# Editing a minibinder against a putative transposase from Haliangium ochraceum

The target is a putative transposase from Haliangium ochraceum, or possibly one domain of it.

Target sequence: MPHDSHDSLVKATFARLDFAADEFRAVLPPAILERLDLDKLALCPGSFVSDELRQQHTDLLFRAPLDGEPAFLYLLLEHQSSVERMMPLRLLRYVASIWERHLGEHPGAATLPPILPVVLHHSEQGWTAPTSLGQLFALSDGAREALGPYLPELRFLLDDLSHQPDEALLMREMAAQAKLALWALKNARHAQDLLALLRPWSPVILEAVTAPGGIDALAAIVRYTLQHADTDPDALMRFLIDSAGDPAKEAFMTGAEKLTQAVREQSLRQGRVEGRVEGRVEGRVEGRVEGRTEALRTVLSKQLRQRFGTLPSEVTERLNRAHADQLEAWSERILASDSLDQVLS

Starting binder sequence: MSERKRRIPLMVKDLDSKRSAIILLEAPEDPKGDPNFTAEDVRRVLGDKLRRFRGHVIRVQLFRENLDTGMFDLIGEKRFRITEDLEVIEL

Co-folded model of the target and the binder:
């Protein structure tokens, strides 16, 4: 699957510079943070991951001043279910490619900018492999001492979401939208009871959706969650509405619609055999869309009763047979309307 | 739980940086949900973290677990200024 939801969620989240800065503040040692000006963080174009690896990885390259001089931060997200033992070698290759591009763009450069590699890992088991190139060499202590000055050195920083309890993630000082995206990356694929894990996060959901861009940010998280989690979409929607009201409802509807579109486009590209496998996924997505229509109808009926009292039976029948587009149009008019006829016109 | 004091989420948002964090307050709170957080409580809870907010205004929201739903209800909200000398002033 060349376009996957991991890549979409990561880019929707961490291409926002304030969110990327928050992730680096959470991971980087204080000694580095003291010298780094994350307020001047900028996103650099391009990707250094090969096309055949893009299903498994997302990378983002940033630059920021380090003691006033150019430095790079390379964020690599690994989406595999297993740990990549050769990650230090892979990162060495990417770092070299970043330097080569830099020299091509700055032919007069006499020095190389430092590059700080950061890996975000979210497999169920967590990271159990080396974090430095030196750990990949099979050397005796004597040989390591003798060869050490001549061997390449590289170490990466690791944000291992799976080895941290949800409470630690909850307590991170970062934007609520970014924190909730990390929660989804950590939990959606692996949780047996997603809603139980989500309940302590209701304050974060409220903050996330009410912040600027919150509906779109929550929608991306909903899309990711519905694709990967085995949770009842109606239960998730009710939880979000209970946490944060109408904005969270809108985010849910948007996320569910985006998932439905993505699954349909994927099935059309992949042919008949893959279409039969994907038909089960589409059936679940179609059921989620149908559940959204029924939830809209329920919420709108409740709102109309609250504002206008007992509904005539013909209004109830109109609500029952209305399509999602009609229900959405009616729900948008309810605050500005003085009568049932105005809402339903 | 006397020795097992209830953890109560405190959402702290720095209104200048727009970042927020949850801090779990251990307190034997009155079941009626009287929010027992003052400038002194905020100073105590944040401790060394106050330096992160020097010169900023923070919003502090107190939540309580609804035992029937498992969700957290907002029960109190206050704003504080953290001075350059790390004093906490309720606004």
């Amino acid at each position: 699957m060349p376009h996957d939801s991991h890549d979409s969620l990561v880019k929707a989240t961490f291409a926002r510079l304030d969110f990327a800065a928050d992730e680096f503040r959470a991971v980087l040692p204080p000694a580095i943070l003291e010298r780094l000006d994350l307020d001047k963080l900028a996103l650099c174009p391009g990707s250094f991951v090969s096309d055949e690896l893009r299903q498994q990885h997302t990378d983002l390259l940033f630059r920021a001043p380090l003691d006033g001089e150019p430095a790079f931060l390379y964020l690599l997200l690994e989406h595999q279910s297993s740990v990549e033992r050769m990650m230090p070698l892979r990162l060495l290759r990417y770092v070299a490619s970043i330097w080569e591009r830099h020299l091509g763009e700055h032919p007069g450069a006499a020095t190389l900018p430092p590059i700080l590699p950061v890996v975000l890992h979210h497999s169920e088991q967590g990271w159990t492999a080396p974090t430095s190139l030196g750990q990949l060499f099979a050397l005796s202590d004597g040989a390591r001492e003798a060869l050490g000055p001549y061997l390449p050195e590289l170490r990466f920083l690791l944000d291992d979401l799976s080895h941290q309890p949800d409470e630690a993630l909850l307590m991170r000082e970062m934007a609520a939208q970014a924190k909730l995206a990390l929660w989804a990356l950590k939990n959606a694929r692996h949780a047996q009871d997603l809603l139980a894990l989500l309940r302590p996060w209701s304050p974060v959901i409220l903050e996330a959706v009410t912040a600027p861009g919150g509906i779109d940010a929550l929608a991306a998280i909903v899309r990711y969650t519905l694709q990967h989690a085995d949770t009842d979409p109606d239960a998730l929607m009710r939880f979000l509405i209970d946490s944060a009201g109408d904005p969270a409802k809108e985010a849910f509807m948007t996320g569910a619609e985006k998932l439905t579109q993505a699954v349909r486009e994927q099935s059309l590209r992949q042919g008949r055999v893959e279409g039969r496998v994907e038909g089960r996924v589409e059936g679940r997505v179609e059921g989620r869309v149908e559940g959204r229509t029924e939830a809209l109808r329920t919420v709108l009926s409740k709102q109309l009763r609250q504002r206008f009292g007992t509904l005539p039976s013909e209004v109830t029948e109109r609500l029952n047979r209305a399509h999602a587009d009609q229900l959405e149009a009616w729900s948008e008019r309810i605050l500005a309307s003085d009568s049932l006829d105005q809402v339903l016109s | 739980m006397s020795e097992r004091k209830r953890r109560i989420p405190l959402m702290v948002k720095d209104l200048d940086s727009k970042r927020s964090a949850i801090i779990l307050l251990e307190a034997p709170e009155d079941p009626k949900g009287d929010p027992n957080f003052t400038a002194e409580d905020v100073r105590r809870v944040l401790g060394d973290k106050l330096r992160r907010f020097r010169g900023h205004v923070i919003r502090v929201q107190l939540f309580r677990e609804n035992l029937d739903t498992g969700m957290f209800d907002l029960i109190g909200e206050k704003r504080f200024r953290i001075t350059e000398d790390l004093e906490v002033i309720e606004l």

Every structure and every change in binding described here is predicted by computation, not measured.

1. The starting binder is the first parent. Its G70 only grazes target R199, while its F72 rests on target P200 and P203 and makes a backbone hydrogen bond with S202. How do G to I at position 70 and F to Q at position 72 affect it? The variant probably underperforms the parent. No reliable pose emerges. Glutamine may suit the nonpolar prolines poorly, or isoleucine may strain a backbone that needs glycine.

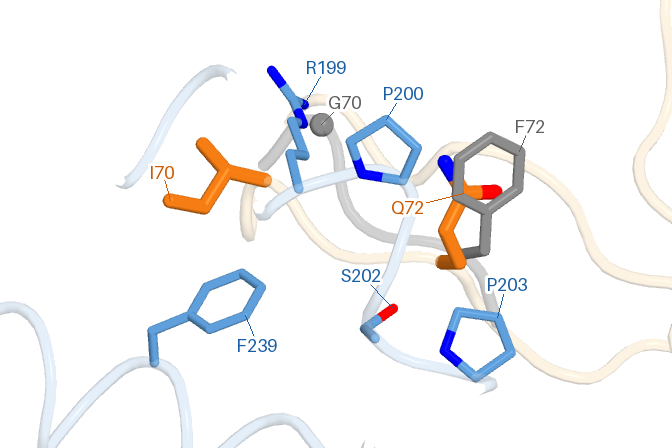
Binder edits G to I at position 70 and F to Q at position 72 are shown near target R199, P200, S202 and P203, with old side chains gray, new ones orange and target residues blue. Dashes in these pictures mark polar contacts in a single prediction; the discussion ignores those that don't recur across predictions.

2. Binder K13, on the first strand, lies against target E207 and forms a salt bridge with it. Does K to E at position 13 strengthen the binder's hold? No, predicted binding gets weaker. The variant cannot be placed with confidence, plausibly because an attraction to E207 becomes a repulsion.

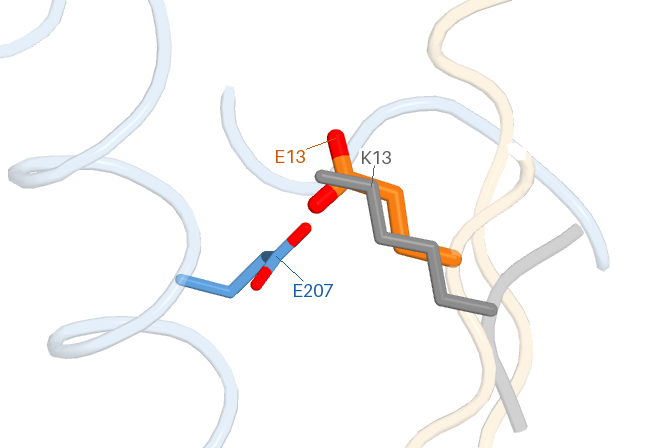
K to E at binder position 13 is shown with target E207.

3. Binder M71, on the fourth strand, touches target F239, D242 and S243. After M to I at position 71, does it bind more or less avidly? Much more avidly, the prediction suggests, and this variant becomes the parent. I71 keeps F239 and D242 but gives up S243, so the contacts do not explain the gain. Isoleucine is less flexible than methionine and favors strands, which may steady this part of the binder.

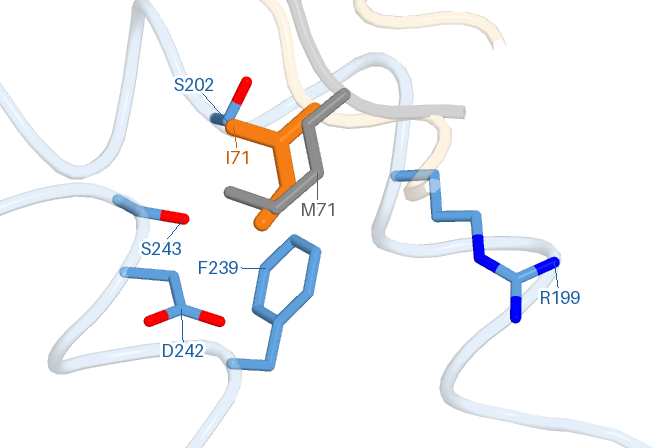
M to I at binder position 71 is shown near target F239, D242 and S243.

4. Binder loop residue I22 sits against target L170 and P203, and R59, on the third strand, forms a salt bridge with target E207. Is a variant with I to F at position 22 and R to Y at position 59 better, worse or the same? Far worse, by prediction. It has no dependable pose. Tyrosine cannot replace arginine's charge and phenylalanine may crowd the loop, but the two effects cannot be separated.

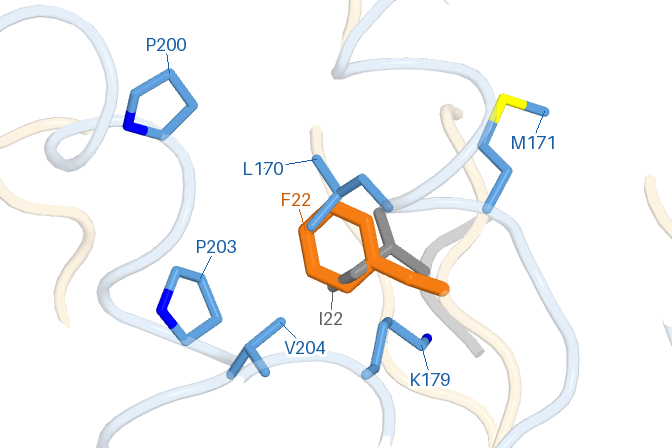
I to F at binder position 22 is shown near target L170, P203 and V204.

5. Binder S20 makes a backbone-to-backbone hydrogen bond with target M174, and I71 touches target F239 and D242. Do S to F at position 20 and I to L at position 71 hurt binding? Yes, they are predicted to hurt it badly. F20 keeps the bond and adds contacts with target M174, A175, A176 and E207, while L71 keeps the same partners. However, binder M11 loses target V204, and binder K13 no longer lies against E207. The ring may displace useful packing, or leucine may support the strand less well.

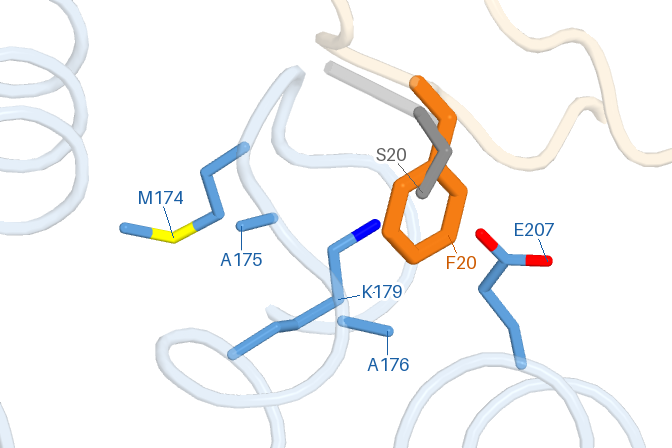
S to F at binder position 20 is shown with target M174, A175, A176 and E207.

6. Beside that backbone bond from binder S20 to target M174, binder A21 touches target E173. With S to P at position 20 and A to S at position 21, does binding go up, go down or stay flat? Predicted binding goes up sharply, making this variant the parent. The pose shifts: P20 nestles against target D18, F19 and A175, while S21 hydrogen-bonds to target D22 and touches E173 and M174. Binder I22 takes over the backbone bond to M174 and trades target L170 for A176 and E207, although binder K13 loses its packing on E207 and binder R19 leaves target D22. Proline may stiffen the loop while serine anchors it, but neither edit is tested alone.

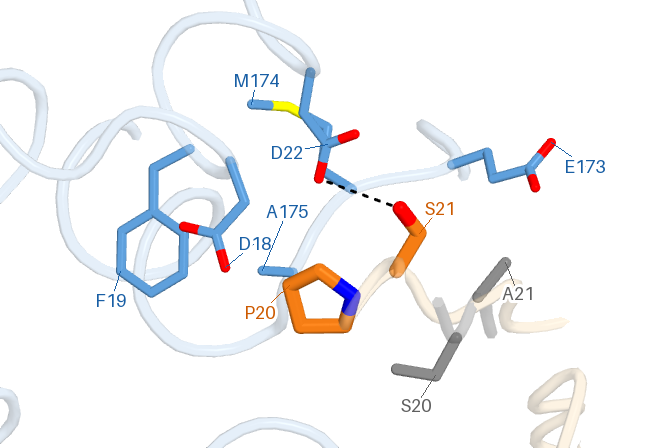
S to P at binder position 20 and A to S at position 21 are shown near target D18, F19, D22, E173, M174 and A175, with the old binder laid onto the new pose.

7. Binder M11, on the first strand, covers target P203, V204 and E207, and binder I22 holds target M174 through its backbone while touching A176 and E207. How does a variant with M to E at position 11 and I to T at position 22 compare? It probably falls far short of the parent. No trustworthy pose is found. Both edits make nonpolar contact residues more polar, and either could be responsible.

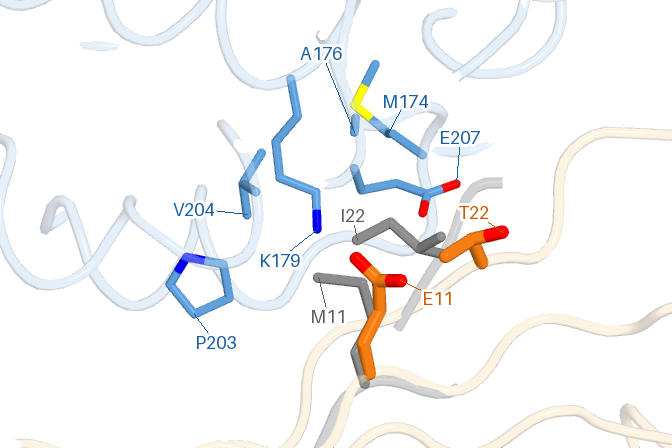
M to E at binder position 11 and I to T at position 22 are shown near target M174, A176, P203, V204 and E207, with the variant laid onto the parent's pose.

8. The parent still has M11 against target P203, V204 and E207. Does M to E at position 11, on its own, strengthen binding? No, predicted binding is far weaker. The pose is again uncertain, so this edit suffices for a large loss without the threonine. A negative charge is probably unwelcome on a nonpolar patch beside the acidic E207.

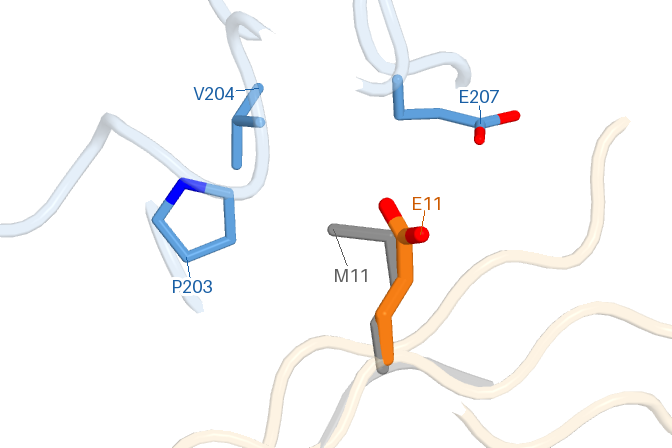
M to E at binder position 11 is shown near target P203, V204 and E207, with the variant laid onto the parent's pose.

9. Binder I22 touches target A176 and E207 and shares a backbone bond with M174. After I to F at position 22 alone, is binding more or less avid? Apparently neither; predicted binding looks unchanged, and the parent stays. F22 keeps A176 and E207 and reaches target K179 and V204, while binder L24 gains target M171. The backbone bond disappears, as does the bond from binder S21 to target D22, so extra packing may offset lost hydrogen bonds. Because the pose has shifted since variant 4, this does not settle which edit was costly there.

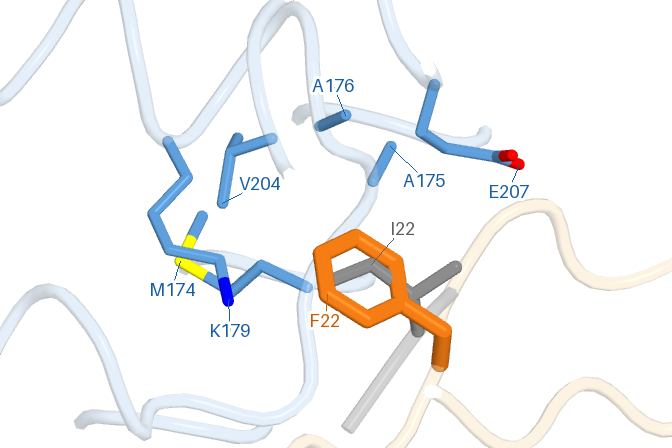
I to F at binder position 22 is shown with target M174, A176, K179, V204 and E207.

10. Binder F63, on the third strand, spans target P203 and L206. Is F to I at position 63 better, worse or the same? Much worse, in the prediction. I63 touches only P203, binder M11 loses target E207, and binder T69 loses its backbone bond to target R199. Binder R19 gains a salt bridge with target D22 and binder L24 meets target V204, but these apparently cannot replace the ring's reach.

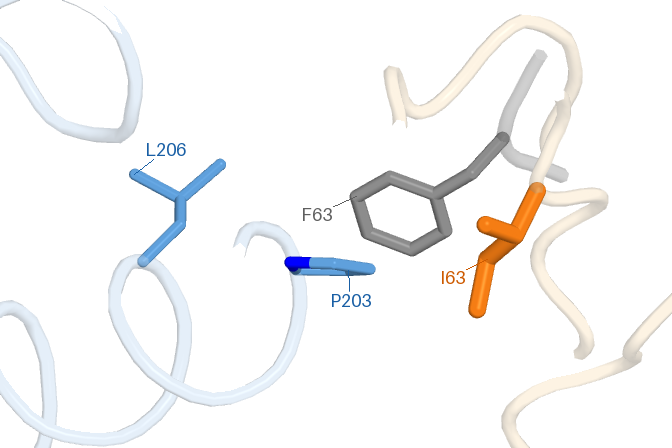
F to I at binder position 63 is shown with target P203 and L206.

11. Starting again from binder F63 on target P203 and L206, does F to V at position 63 hurt binding? Yes, the predicted damage is large. Valine also misses L206, and the same gains and losses appear elsewhere, plus a contact between binder E26 and target M171. Both smaller, branched side chains seem too short to fill this space.

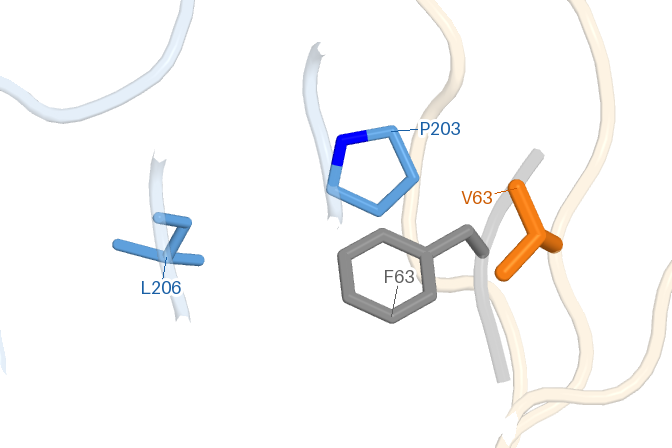
F to V at binder position 63 is shown with target P203 and L206.

12. Binder I22 contacts target M174, A176 and E207, while binder F72 lies across target R199, P200 and P203 with a backbone bond to S202. Do I to V at position 22 and F to I at position 72 send binding up, down or neither? It is predicted to stay about flat, so neither edit is kept. V22 loses only A176. I72 keeps both prolines but loses R199 and S202, and binder R19 gains a salt bridge with target D39. Nonpolar cover on the prolines may matter more than an aromatic ring, though the new bridge could mask a cost.

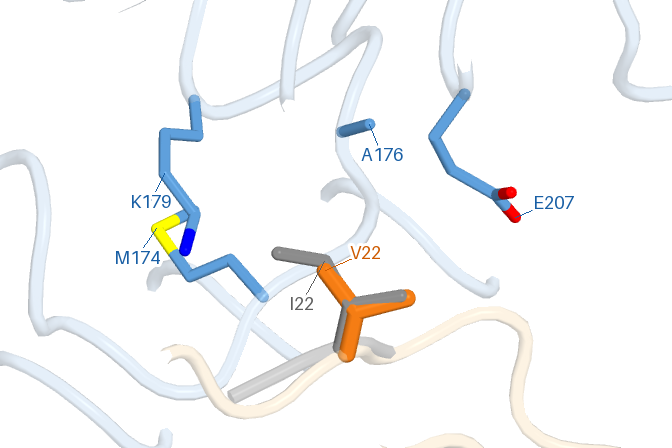
I to V at binder position 22 is shown with target M174, A176 and E207.

13. Binder L25, on the second strand, has no steady contact with the target. How does L to I at position 25 compare with the parent? It probably matches the parent, which is retained. I25 merely brushes target M171, and such a conservative edit at the fringe probably changes little.

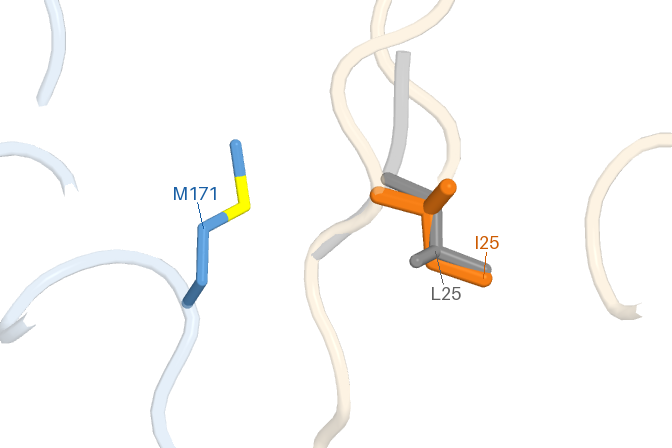
L to I at binder position 25 is shown with target M171.

14. Binder R19 rests against the like-charged target R25, and binder R52, in the second helix, forms a salt bridge with target E173. Do R to Q at position 19 and R to V at position 52 strengthen the hold? No, binding is predicted to weaken greatly. The variant finds no convincing pose. Any relief of repulsion may be outweighed by losing the E173 bridge, although neither edit is isolated.

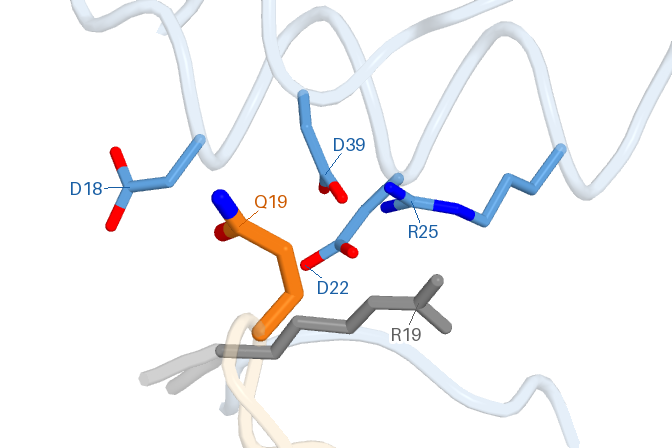
R to Q at binder position 19 is shown near target D18, D22, R25 and D39.

15. Binder M11 touches target P203, V204 and E207. After M to F at position 11, does the binder bind more or less avidly? Much less avidly, the modelling suggests. F11 keeps P203 and V204 but loses E207, and binder T69 loses its bond to target R199. Being nonpolar is apparently not enough here; methionine's slim, flexible shape may matter too.

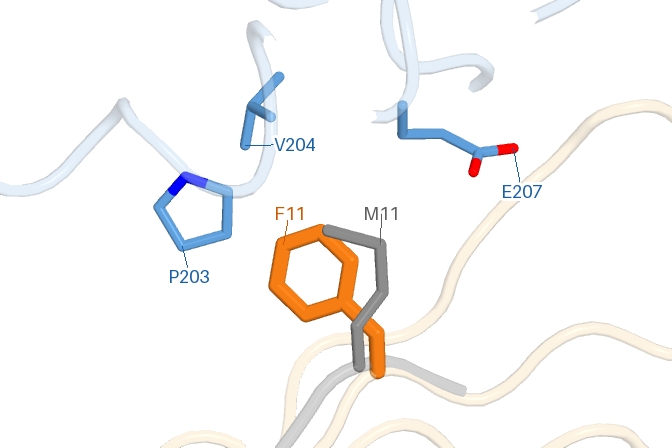
M to F at binder position 11 is shown with target P203, V204 and E207.

16. While binder M11 covers that patch, binder P20 fits against target D18, F19 and A175. Are M to F at position 11 and P to K at position 20 together better, worse or the same? Far worse, as computed. F11 again misses target E207, K20 only skims target A175, and binder L74 loses target L206. Phenylalanine alone is already costly, so lysine's share is unknown.

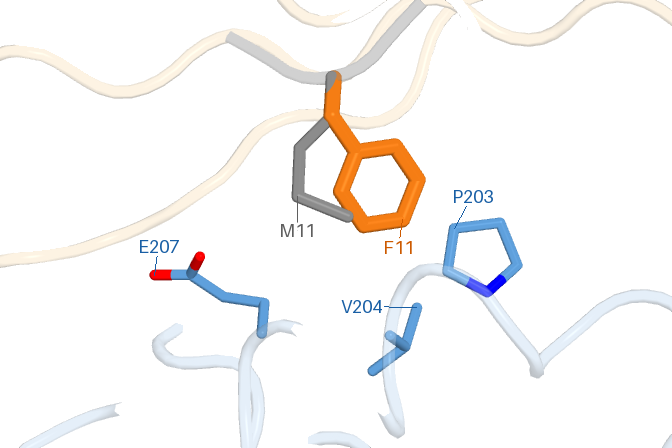
M to F at binder position 11 is shown with target P203, V204 and E207.

17. Binder R19 sits against target R25, and binder S21 hydrogen-bonds to target D22 while touching E173 and M174. Do R to Y at position 19 and S to R at position 21 hurt binding? No, predicted binding is essentially unchanged, and the parent stands. Y19 touches target D18 and hydrogen-bonds to D39. R21 touches target D22 and M174 and forms a salt bridge with E173, but brings its own charge near target R25. Binder I22 gains target K179 while binder P20 loses target F19, so gains and losses plausibly cancel.

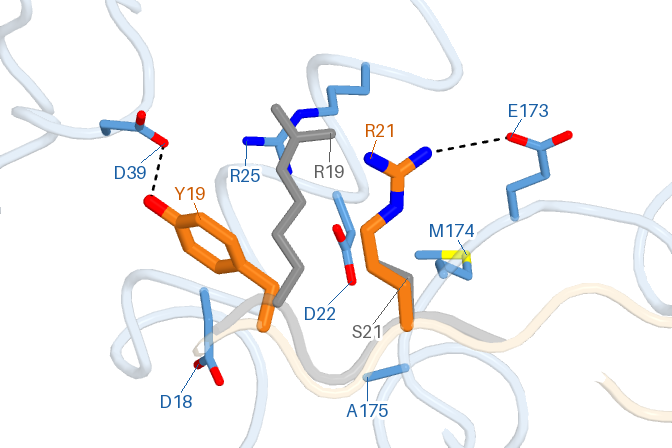
R to Y at binder position 19 and S to R at position 21 are shown with target D18, D22, R25, D39, E173 and M174.

The best design is variant 6, which carries M to I at position 71, S to P at position 20 and A to S at position 21. It is predicted to bind far better than the starting binder, with a confidently modelled interface.

Final binder sequence: MSERKRRIPLMVKDLDSKRPSIILLEAPEDPKGDPNFTAEDVRRVLGDKLRRFRGHVIRVQLFRENLDTGIFDLIGEKRFRITEDLEVIEL

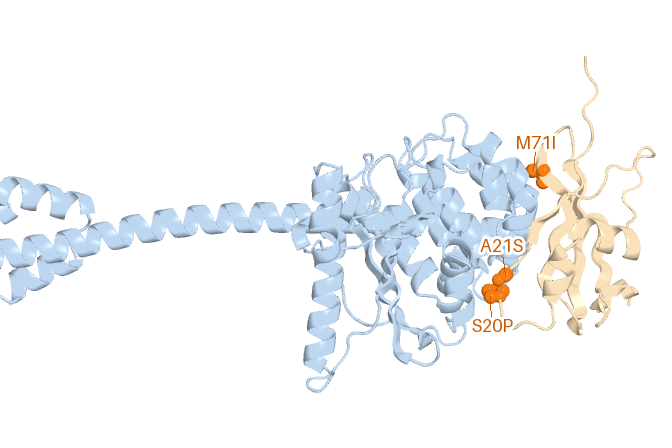
The final complex shows the target in pale blue and the binder in pale orange, with side chains that differ from the start as orange spheres.

The predictions favor well-fitted nonpolar side chains along the target's stretch from R199 to E207: methionine at binder position 11, phenylalanine at 63, and phenylalanine or perhaps isoleucine at 72. Isoleucine at binder position 71 suits target F239 and D242. In the binder's loop, proline at 20 with serine at 21 is favored against target D18, F19, D22 and E173 to A175, while position 22 accepts several nonpolar sizes.

The target's acidic residues appear to want positive partners: binder K13 and R59 for E207, and binder R52 for E173, though only K13 is tested alone. The predictions argue against glutamate at binder positions 11 and 13, phenylalanine at 11, and smaller branched side chains at 63. They also warn against assuming that new contacts mean tighter binding, since these often come at the expense of existing ones.